# Substitutions in an antibody Fv against a PemK/MazF family toxin

Target, a type II toxin-antitoxin system PemK/MazF family toxin from Actinomycetes: MPARGDVAWASMDPTVGREQAKHRQWLVLSEPALHRARGLIIAVPLTHTDRGWSTRVNLTPSGTSPTVAMCEQVKSMSLTRITRVDPAPYPVQLVNQVHEILTLLTGGR

Starting Fv, heavy and light variable domains: VH: QITLKESGPTLVKPTQTLTLTCTFSGFSLSTGGYGDSWIRQPPGKALEWLALIHSLGQTLNNPSLKSRLTVTKDTSKNQVVLTMTNMDPVDTATYYCARTEYYINFDYWGQGTLVTVSS VL: DIQMTQSPSSLSTSVGDRVTITCRASQGVSYYLAWYQQKPGKAPKLLIYEASTLQSGVASRFSGSGSGTDFTFTISSLQPEDVATYFCQQYYSTHNTFGQGTKLEIK

Predicted starting complex, target first:
């Protein structure tokens, strides 16, 4: 059962435009209660190419290749799309930073 | 069973660099989902969080002290190291290390070490 | 930065009394709020996390409630061993911050 802050590997069906379609890592934002009740997660995709865009949160571990959350690409998906979960979650404070960007993108302050 | 212990100098002169080590026993720092935080408390005053390093190597620093703080870990020694530059008498405090779990913040603390900054 | 403000700063009451301490965050912190007990000369001890969840091994007379900006810590019936300073702490933001503390004494 993935939890908020877990990194899940999943693929989405092909989409149109700038949406994410390939097998990649997704940072889980939703709470386990949703996961248990509806079999869904809400997550943002991770990329290892940092372009410095304001809609993205830098998650890069010290001394490693860039890792960035693409907050504008947030999606809901079925738990059945998840192929594995990485062994360590991200700190809640960084997950909340992603939440704050999503709030801005959806008309919040 | 799980214990943390701070070690390092107890007296530091102004402008010097403080280096403190947190050693974990009964728990491996390589365990996913956990990290280490440094917190200080001036005598008779409130707690102040300094820095955190998480199992993935991410670090968070108190923004008011950001340029002075470095946190690193050595999982082979089961240790986390705090370095704080340009010490000043206002930095006199008891320094604690504490384990950080994703949903439970600061669940195990070291006993603390008093660091006095004076000439 | 999220400022945490505790009330009262100190409290003197009797064994068996109900104790209430409040904590207000300057910005919403959802449920990412912990309460600590600190006895003189000792490290803080985690009592409550996620605003209302009791840490393992903590007595059931301790409780917490609230979300967002307003939080309450309660001791249902004060015991002599509960004399301590109590701190709230938010861990919502990347700058973890503590309240100023509430010193609890027995009359």
């Amino acid at each position: 059962m993935p939890a908020r802050g877990d990194v899940a590997w999943a693929s989405m069906d092909p989409t149109v435009g700038r949406e994410q379609a390939k097998h990649r890592q997704w940072l889980v934002l939703s709470e386990p209660a949703l996961h248990r009740a509806r079999g869904l997660i809400i997550a943002v995709p991770l990329t290892h190419t940092d372009r410095g865009w304001s809609t993205r949160v830098n998650l890069t571990p010290s001394g490693t290749s860039p890792t960035v959350a693409m907050c504008e690409q947030v999606k809901s998906m079925s738990l059945t799309r998840i192929t594995r979960v990485d062994p360590a979650p991200y700190p809640v404070q960084l997950v909340n930073q992603v939440h704050e960007i999503l709030t801005l993108l959806t008309g919040g302050r | 069973q799980i214990t943390l212990k701070e070690s390092g100098p107890t007296l530091v002169k102004p402008t010097q660099t403080l280096t403190l080590t947190c050693t974990f026993s009964g728990f491996s720092l390589s365990t996913g989902g956990y990290g280490d935080s440094w917190i200080r408390q001036p005598p008779g005053k409130a707690l102040e969080w300094l820095a955190l390093i998480h199992s993935l190597g991410q670090t968070l620093n108190n923004p008011s002290l950001k340029s002075r703080l470095t946190v690193t870990k050595d999982t082979s020694k089961n240790q986390v190291v705090l370095t704080m530059t340009n010490m000043d008498p206002v930095d006199t405090a008891t320094y604690y290390c504490a384990r950080t779990e994703y949903y439970i913040n600061f669940d195990y603390w070291g006993q603390g070490t008093l660091v006095t900054v004076s000439s | 930065d999220i400022q945490m403000t505790q009330s009262p700063s100190s409290l003197s009451t009797s064994v068996g009394d109900r104790v209430t301490i409040t904590c207000r965050a300057s910005q919403g912190v959802s449920y990412y709020l912990a309460w600590y007990q600190q006895k003189p000369g000792k490290a803080p001890k985690l009592l409550i996390y996620e605003a209302s969840t009791l840490q393992s091994g903590v007595a059931s007379r301790f409780s917490g409630s609230g979300s967002g900006t307003d939080f309450t810590f309660t001791i249902s019936s004060l015991q002599p061993e509960d004399v301590a300073t109590y701190f709230c702490q938010q861990y919502y933001s990347t700058h973890n911050t503590f309240g100023q503390g509430t010193k609890l004494e027995i009359k």

The site on the target combines a helical stretch from Val92 to Glu100, the proline-rich loop from Pro87 to Pro91 before it, and the segment from Ala3 to Asp6, with neighbouring loops at the edges. In the starting design, the heavy chain covers the proline-rich loop and the beginning of the helix, the light chain lies along the helix, and both reach target Arg4. Residues are numbered sequentially along each chain.

Every structure and outcome here comes from computation, and none has been confirmed by experiment. Each variant is built on and compared with the working design, the best one up to that point.

## Light Tyr92Thr

Would you keep the light Tyr92Thr variant or drop it?

Result: Drop it; predicted binding suffers badly. In CDR-L3, the tyrosine rests against target Asn96 and Glu100, hydrogen bonding to Glu100 and, through its backbone, to Asn96. The threonine variant cannot be placed reliably, so its contacts are unknown. A short, branched side chain probably cannot span this turn of the helix.

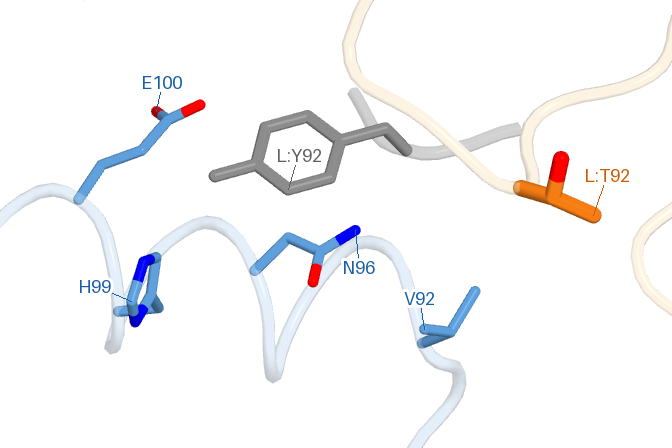
Light Tyr92Thr, with the old side chain in gray, the new one in orange, and target Val92, Asn96, His99 and Glu100 in blue. Each close-up shows one of several predicted models, with close polar atoms joined by dashes; only those that persist from model to model count as bonds in the text.

## Heavy Asp36Val

Which direction does predicted binding move with heavy Asp36Val?

Result: Upward, and this variant becomes the working design. Neither residue at this CDR-H1 position makes lasting contact with the target. Elsewhere, heavy His54 gains a hydrogen bond to the backbone of target Pro89, while heavy Tyr103 loses its bond to the backbone of target Arg4. The benefit seems indirect, perhaps because a nonpolar side chain supports the binding loops better than a charged one.

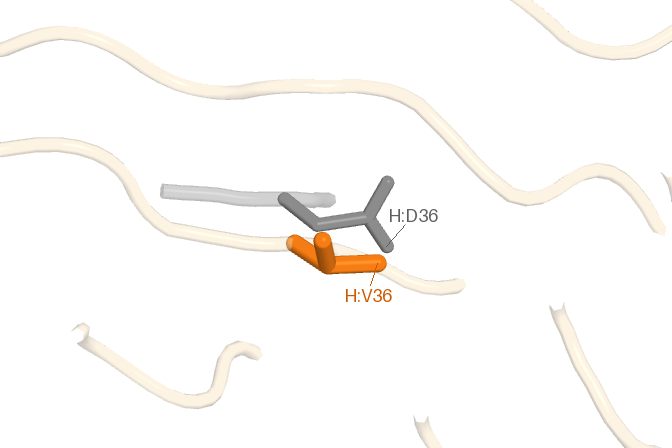
Heavy Asp36Val, with no target residue near enough to be drawn.

## Light Tyr91Phe

In your opinion, does light Tyr91Phe push the modelled affinity up or down?

Result: Down, so tyrosine stays. Either ring at this CDR-L3 position only grazes target Val92, Gln93 and Asn96. The substitution removes just a hydroxyl, and the contacts do not explain why that matters.

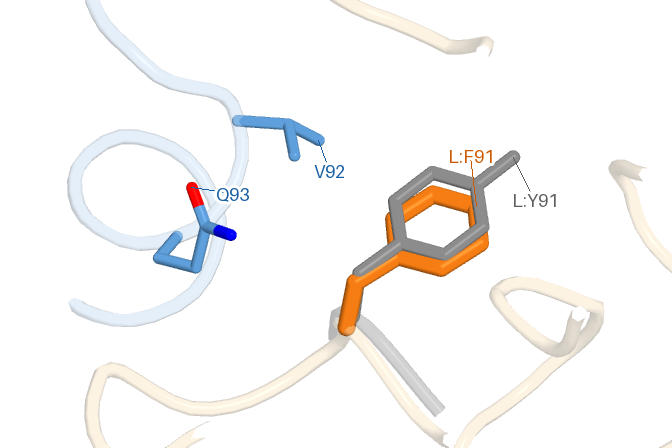
Light Tyr91Phe beside target Val92 and Gln93.

## Heavy Gly32Thr, Thr59Lys and Tyr102Arg

Can you say whether heavy Gly32Thr, Thr59Lys and Tyr102Arg together raise predicted binding?

Result: They do, and all three are carried forward. In CDR-H3, Tyr102 hydrogen bonds to the backbone of target Arg4 and lies against target Arg4, Gly5, Pro89, Pro91 and Val92. Arginine keeps the Pro89 contact and trades the rest for a salt bridge with target Asp6.

In CDR-H2, Lys59 settles against target Ser62, which threonine only brushes, while position 32 in CDR-H1 stays at the fringe, near target Ala88. The new charge pair is a plausible source of the gain, but no substitution can be credited alone.

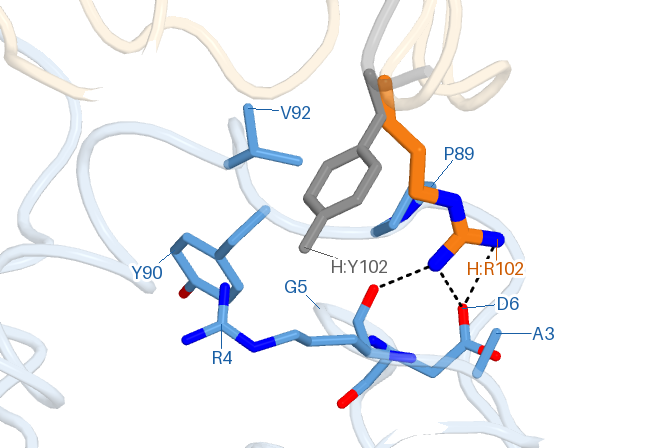
Heavy Tyr102Arg among target residues including Arg4, Gly5, Asp6 and Pro89.

## Light Tyr32Leu

Is the light Tyr32Leu variant one to keep or to drop?

Result: One to drop; computed binding falls steeply. This CDR-L1 tyrosine hydrogen bonds to target Arg4 and sits against target Val92 and Asn96. Leucine cannot form that bond and hardly reaches the helix, which suggests that hydrophobicity alone is not enough here.

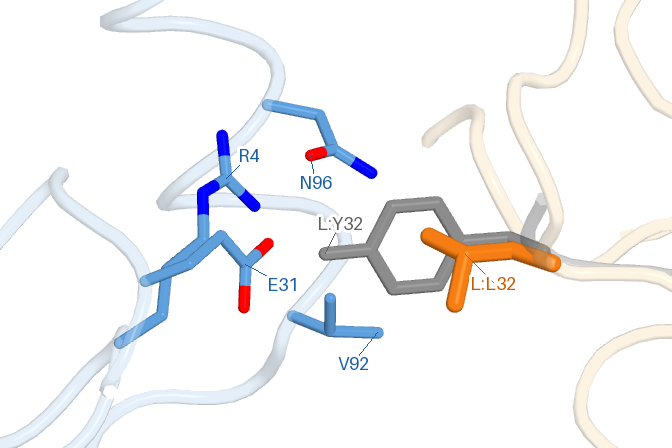
Light Tyr32Leu with target Arg4, Glu31, Val92 and Asn96.

## Light Tyr32Glu

Which way is binding expected to move with light Tyr32Glu?

Result: Sharply downward, and the working design keeps its tyrosine. Glutamate could in principle pair with target Arg4, but the variant yields no trustworthy bound structure. It may suffer from losing the ring against target Val92 and Asn96, and from bringing negative charge near target Glu31.

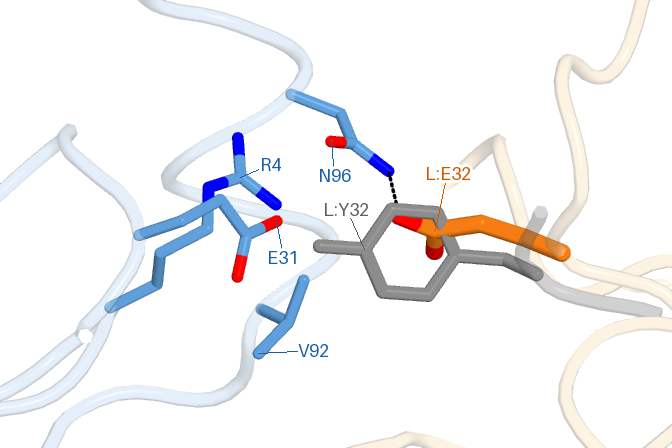
Light Tyr32Glu with target Arg4, Glu31, Val92 and Asn96.

## Heavy Tyr103Arg

What is your view: does heavy Tyr103Arg push predicted affinity up or down?

Result: Up, and the arginine joins the working design. At this CDR-H3 position, a hydrogen bond to the backbone of target Arg4, present again before this substitution, gives way to a salt bridge with target Glu31. A long, positive side chain appears to suit the acidic residues on this side of the site.

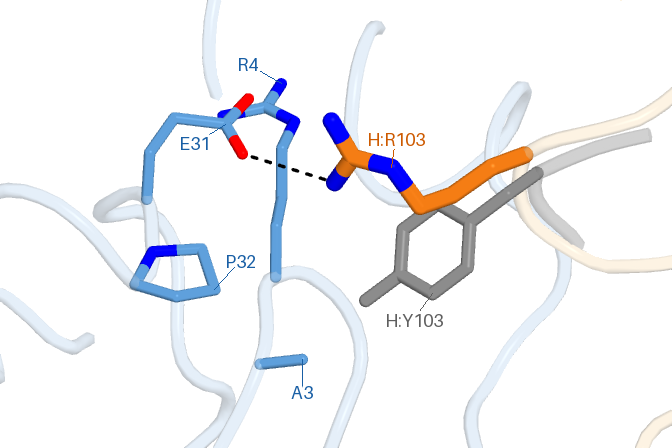
Heavy Tyr103Arg near target Ala3, Arg4, Glu31 and Pro32.

## Light Tyr92Lys

Would you say that light Tyr92Lys raises modelled binding?

Result: It doesn't; it lowers it, and the variant is set aside. Lysine keeps the backbone hydrogen bond and packing with target Asn96 and forms a salt bridge with target Glu100. However, the ring's packing against Glu100 disappears, as does the backbone bond from light Tyr91 to target Gln93. The charge pair apparently does not repay those losses.

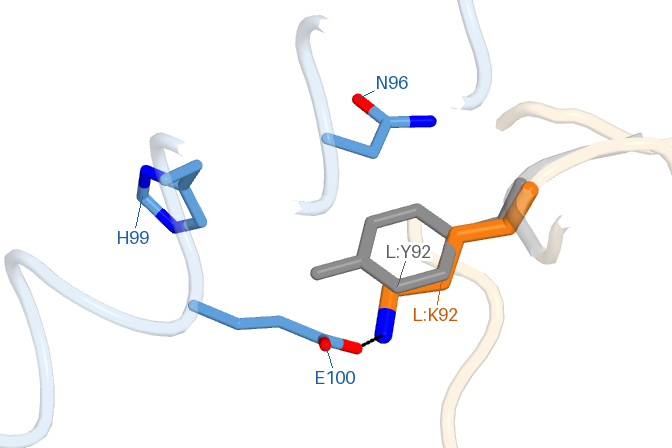
Light Tyr92Lys facing target Asn96, His99 and Glu100.

## Light Tyr92Asn

Would you keep light Tyr92Asn or let it go?

Result: Let it go; predicted binding is much weaker. Asparagine hydrogen bonds to target Asn96 through both backbone and side chain, but it gives up the tyrosine's packing and no longer reaches target Glu100. Light Tyr91 again loses its bond to target Gln93. A small polar group seems a poor replacement for a ring lying along the helix.

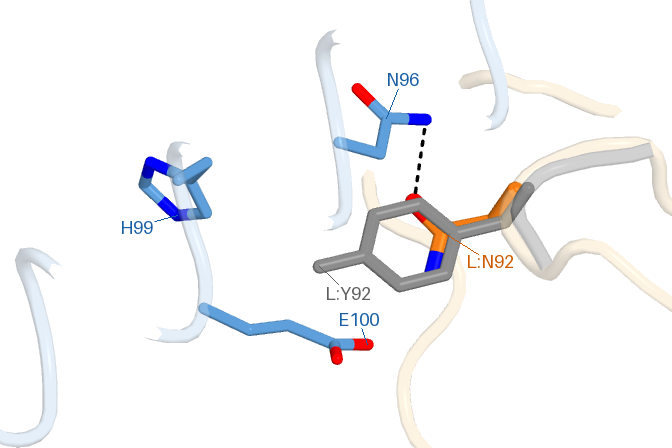
Light Tyr92Asn facing target Asn96, His99 and Glu100.

## Heavy Thr32Arg, His54Phe and Glu101Lys

Where does computed binding go with heavy Thr32Arg, His54Phe and Glu101Lys?

Result: Downward, so none is retained. Arg32 reaches further than the peripheral threonine, forming a salt bridge with target Asp6 and a hydrogen bond to the backbone of target Pro87. In CDR-H2, Phe54 rests on target Pro89 and Pro91 but lacks histidine's bond to the Pro89 backbone. Position 101 in CDR-H3 has no stable target contact before or after.

Meanwhile, heavy Arg103 ends up close to the like charge of target Arg4. Crowded positive charge may contribute to the loss, though the three effects cannot be separated.

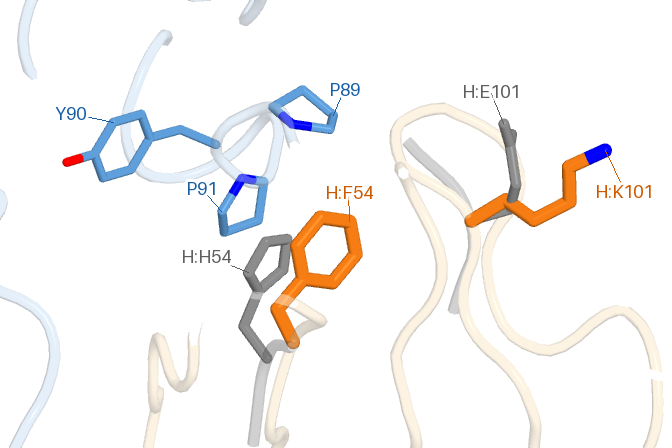
Heavy His54Phe and Glu101Lys with target Pro89, Tyr90 and Pro91.

## Heavy Tyr34Met

Do you think heavy Tyr34Met pushes the expected affinity up or down?

Result: Up, and methionine enters the working design. Neither side chain at this CDR-H1 position steadily touches the target, but other contacts shift. Heavy Thr32 now meets target Pro89, and heavy Arg102 lies against target Pro87 and bonds to its backbone, while CDR-H2 gives up some contacts with the same target loop. The gain may come from a reseating of the heavy loops.

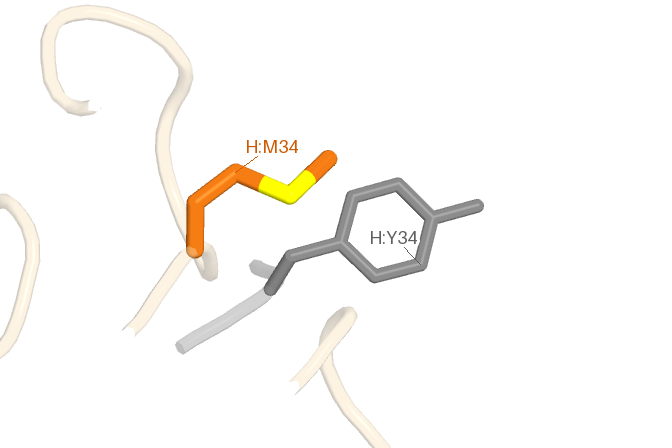
Heavy Tyr34Met, with no target residue close enough to appear.

## Heavy Arg103Tyr

Does heavy Arg103Tyr raise predicted binding?

Result: It doesn't; it lowers it greatly, so arginine stays. In the current working design, Arg103 forms a salt bridge with target Asp6, bonds to the backbone of target Arg4 and leans on target Ala88. Tyrosine merely skims target Ala3, and heavy Arg102 loses its hold on target Pro87. Together with the earlier forward substitution, this suggests that arginine's reach to an acidic partner matters.

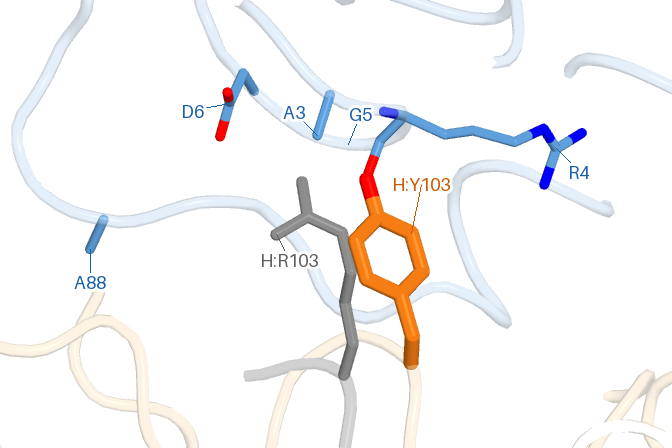
Heavy Arg103Tyr near target Ala3, Arg4, Gly5, Asp6 and Ala88.

## Light Ser93Leu

Should the light Ser93Leu variant be kept or dropped?

Result: Dropped; modelled binding suffers heavily. This CDR-L3 serine only brushes target Gln93, and leucine adds little beyond a glancing contact with target Glu100. Nearby, light Tyr91 loses its bond to target Gln93, and light Thr94 parts from target Gln97. The added bulk may disturb how the loop sits on the helix.

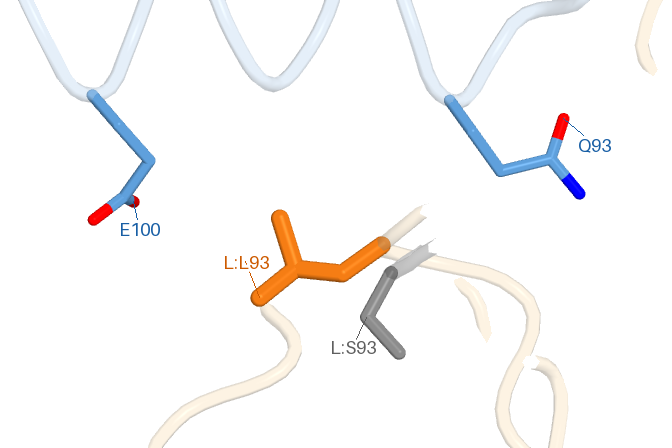
Light Ser93Leu with target Gln93 and Glu100.

## Light Tyr91Arg

In which direction does light Tyr91Arg move predicted binding?

Result: Far downward, and the working design is unchanged. By this stage, the tyrosine sits against target Val92 and its backbone bonds to target Gln93, whereas arginine scarcely engages either. Heavy Arg102 gains a salt bridge with target Asp6 but leaves target Pro87. Since phenylalanine also fares worse, both ring and hydroxyl may help here.

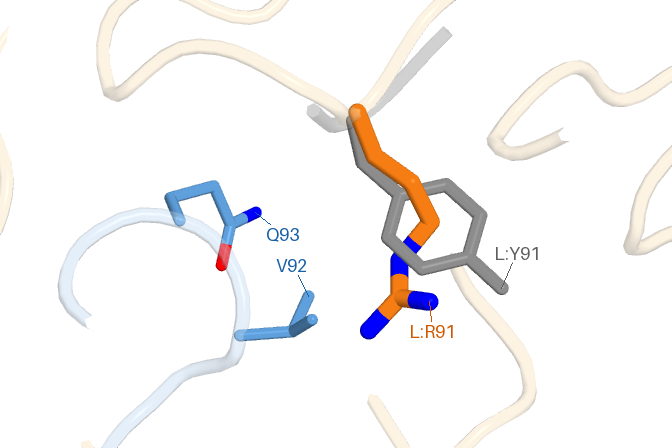
Light Tyr91Arg beside target Val92 and Gln93.

## Heavy Ser55Lys, heavy Arg103Lys and light Tyr92Phe

In your judgment, do heavy Ser55Lys, heavy Arg103Lys and light Tyr92Phe push computed affinity up or down?

Result: Down by a wide margin, so none is kept. In CDR-H2, Lys55 replaces a marginal serine, pairing with target Asp86 and bonding to the backbone of target Pro87, which heavy Arg102 releases. Heavy Lys103 pairs with target Glu31 in place of arginine's contacts with target Arg4, Asp6 and Ala88. Light Phe92 preserves the ring's packing but loses the hydrogen bond to target Glu100. Any of these changes could contribute to the loss.

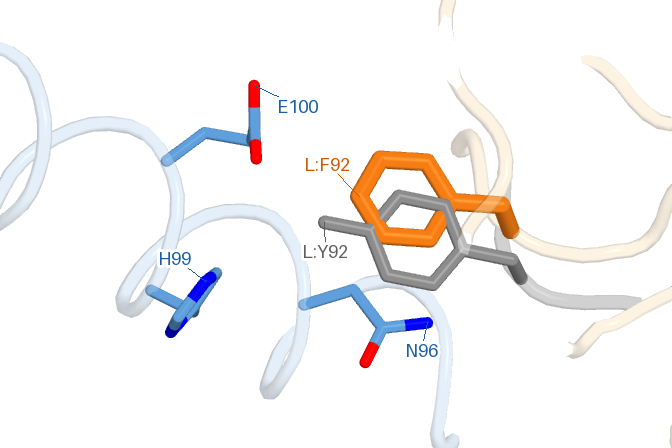
Light Tyr92Phe facing target Asn96, His99 and Glu100.

## Heavy Gly57Arg

Can you say whether heavy Gly57Arg raises predicted binding?

Result: It doesn't; it lowers it severely, and glycine stays. This CDR-H2 glycine lightly touches target Pro61, whereas arginine makes a backbone-to-backbone hydrogen bond with target Ser62. Other contacts rearrange: some are gained, but heavy His54 leaves target Tyr90 and heavy Arg102 leaves target Pro87. Glycine may permit a turn that arginine strains.

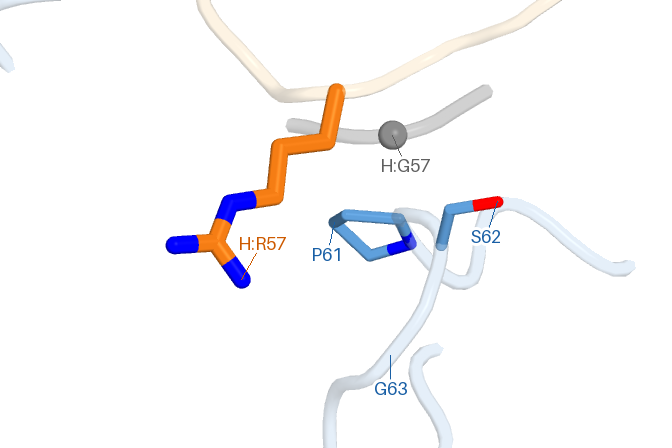
Heavy Gly57Arg next to target Pro61, Ser62 and Gly63.

## The best design

The best design overall is the working design reached with heavy Tyr34Met. It also carries heavy Gly32Thr, Asp36Val, Thr59Lys, Tyr102Arg and Tyr103Arg, with the light chain unchanged. Its interface is modelled with confidence, and it is predicted to bind far better than the starting design.

Its sequence: VH: QITLKESGPTLVKPTQTLTLTCTFSGFSLSTTGMGVSWIRQPPGKALEWLALIHSLGQKLNNPSLKSRLTVTKDTSKNQVVLTMTNMDPVDTATYYCARTERRINFDYWGQGTLVTVSS VL: DIQMTQSPSSLSTSVGDRVTITCRASQGVSYYLAWYQQKPGKAPKLLIYEASTLQSGVASRFSGSGSGTDFTFTISSLQPEDVATYFCQQYYSTHNTFGQGTKLEIK

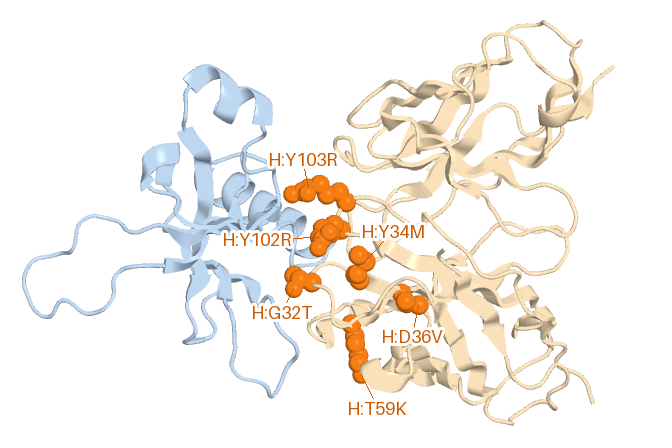
The whole final complex, with the target in pale blue, the binder in pale orange and the side chains that differ from the start as orange spheres.

## What this target wants from a binder

Along the target helix, the predictions favor tyrosines at light 32, 91 and 92. Their rings cover target Val92, Asn96 and Glu100, while light Tyr32 and Tyr92 also hydrogen bond to target Arg4 and Glu100, respectively. Every replacement tried at these positions belongs to a variant with weaker predicted binding.

In CDR-H3, they favor arginine at heavy 103, where it can reach target Asp6 and the backbone of target Arg4. Heavy Arg102 holds the target's proline-rich loop alongside heavy Thr32, His54, Leu56 and Gln58, though its own benefit is never isolated. Away from direct contact, nonpolar methionine at heavy 34 and valine at heavy 36 are preferred to the starting residues.

The predictions argue against bulky replacements for heavy Gly57 and light Ser93. They also caution against judging a substitution by a new salt bridge or hydrogen bond alone, since several variants gain such a contact, give up existing ones and are expected to bind less well.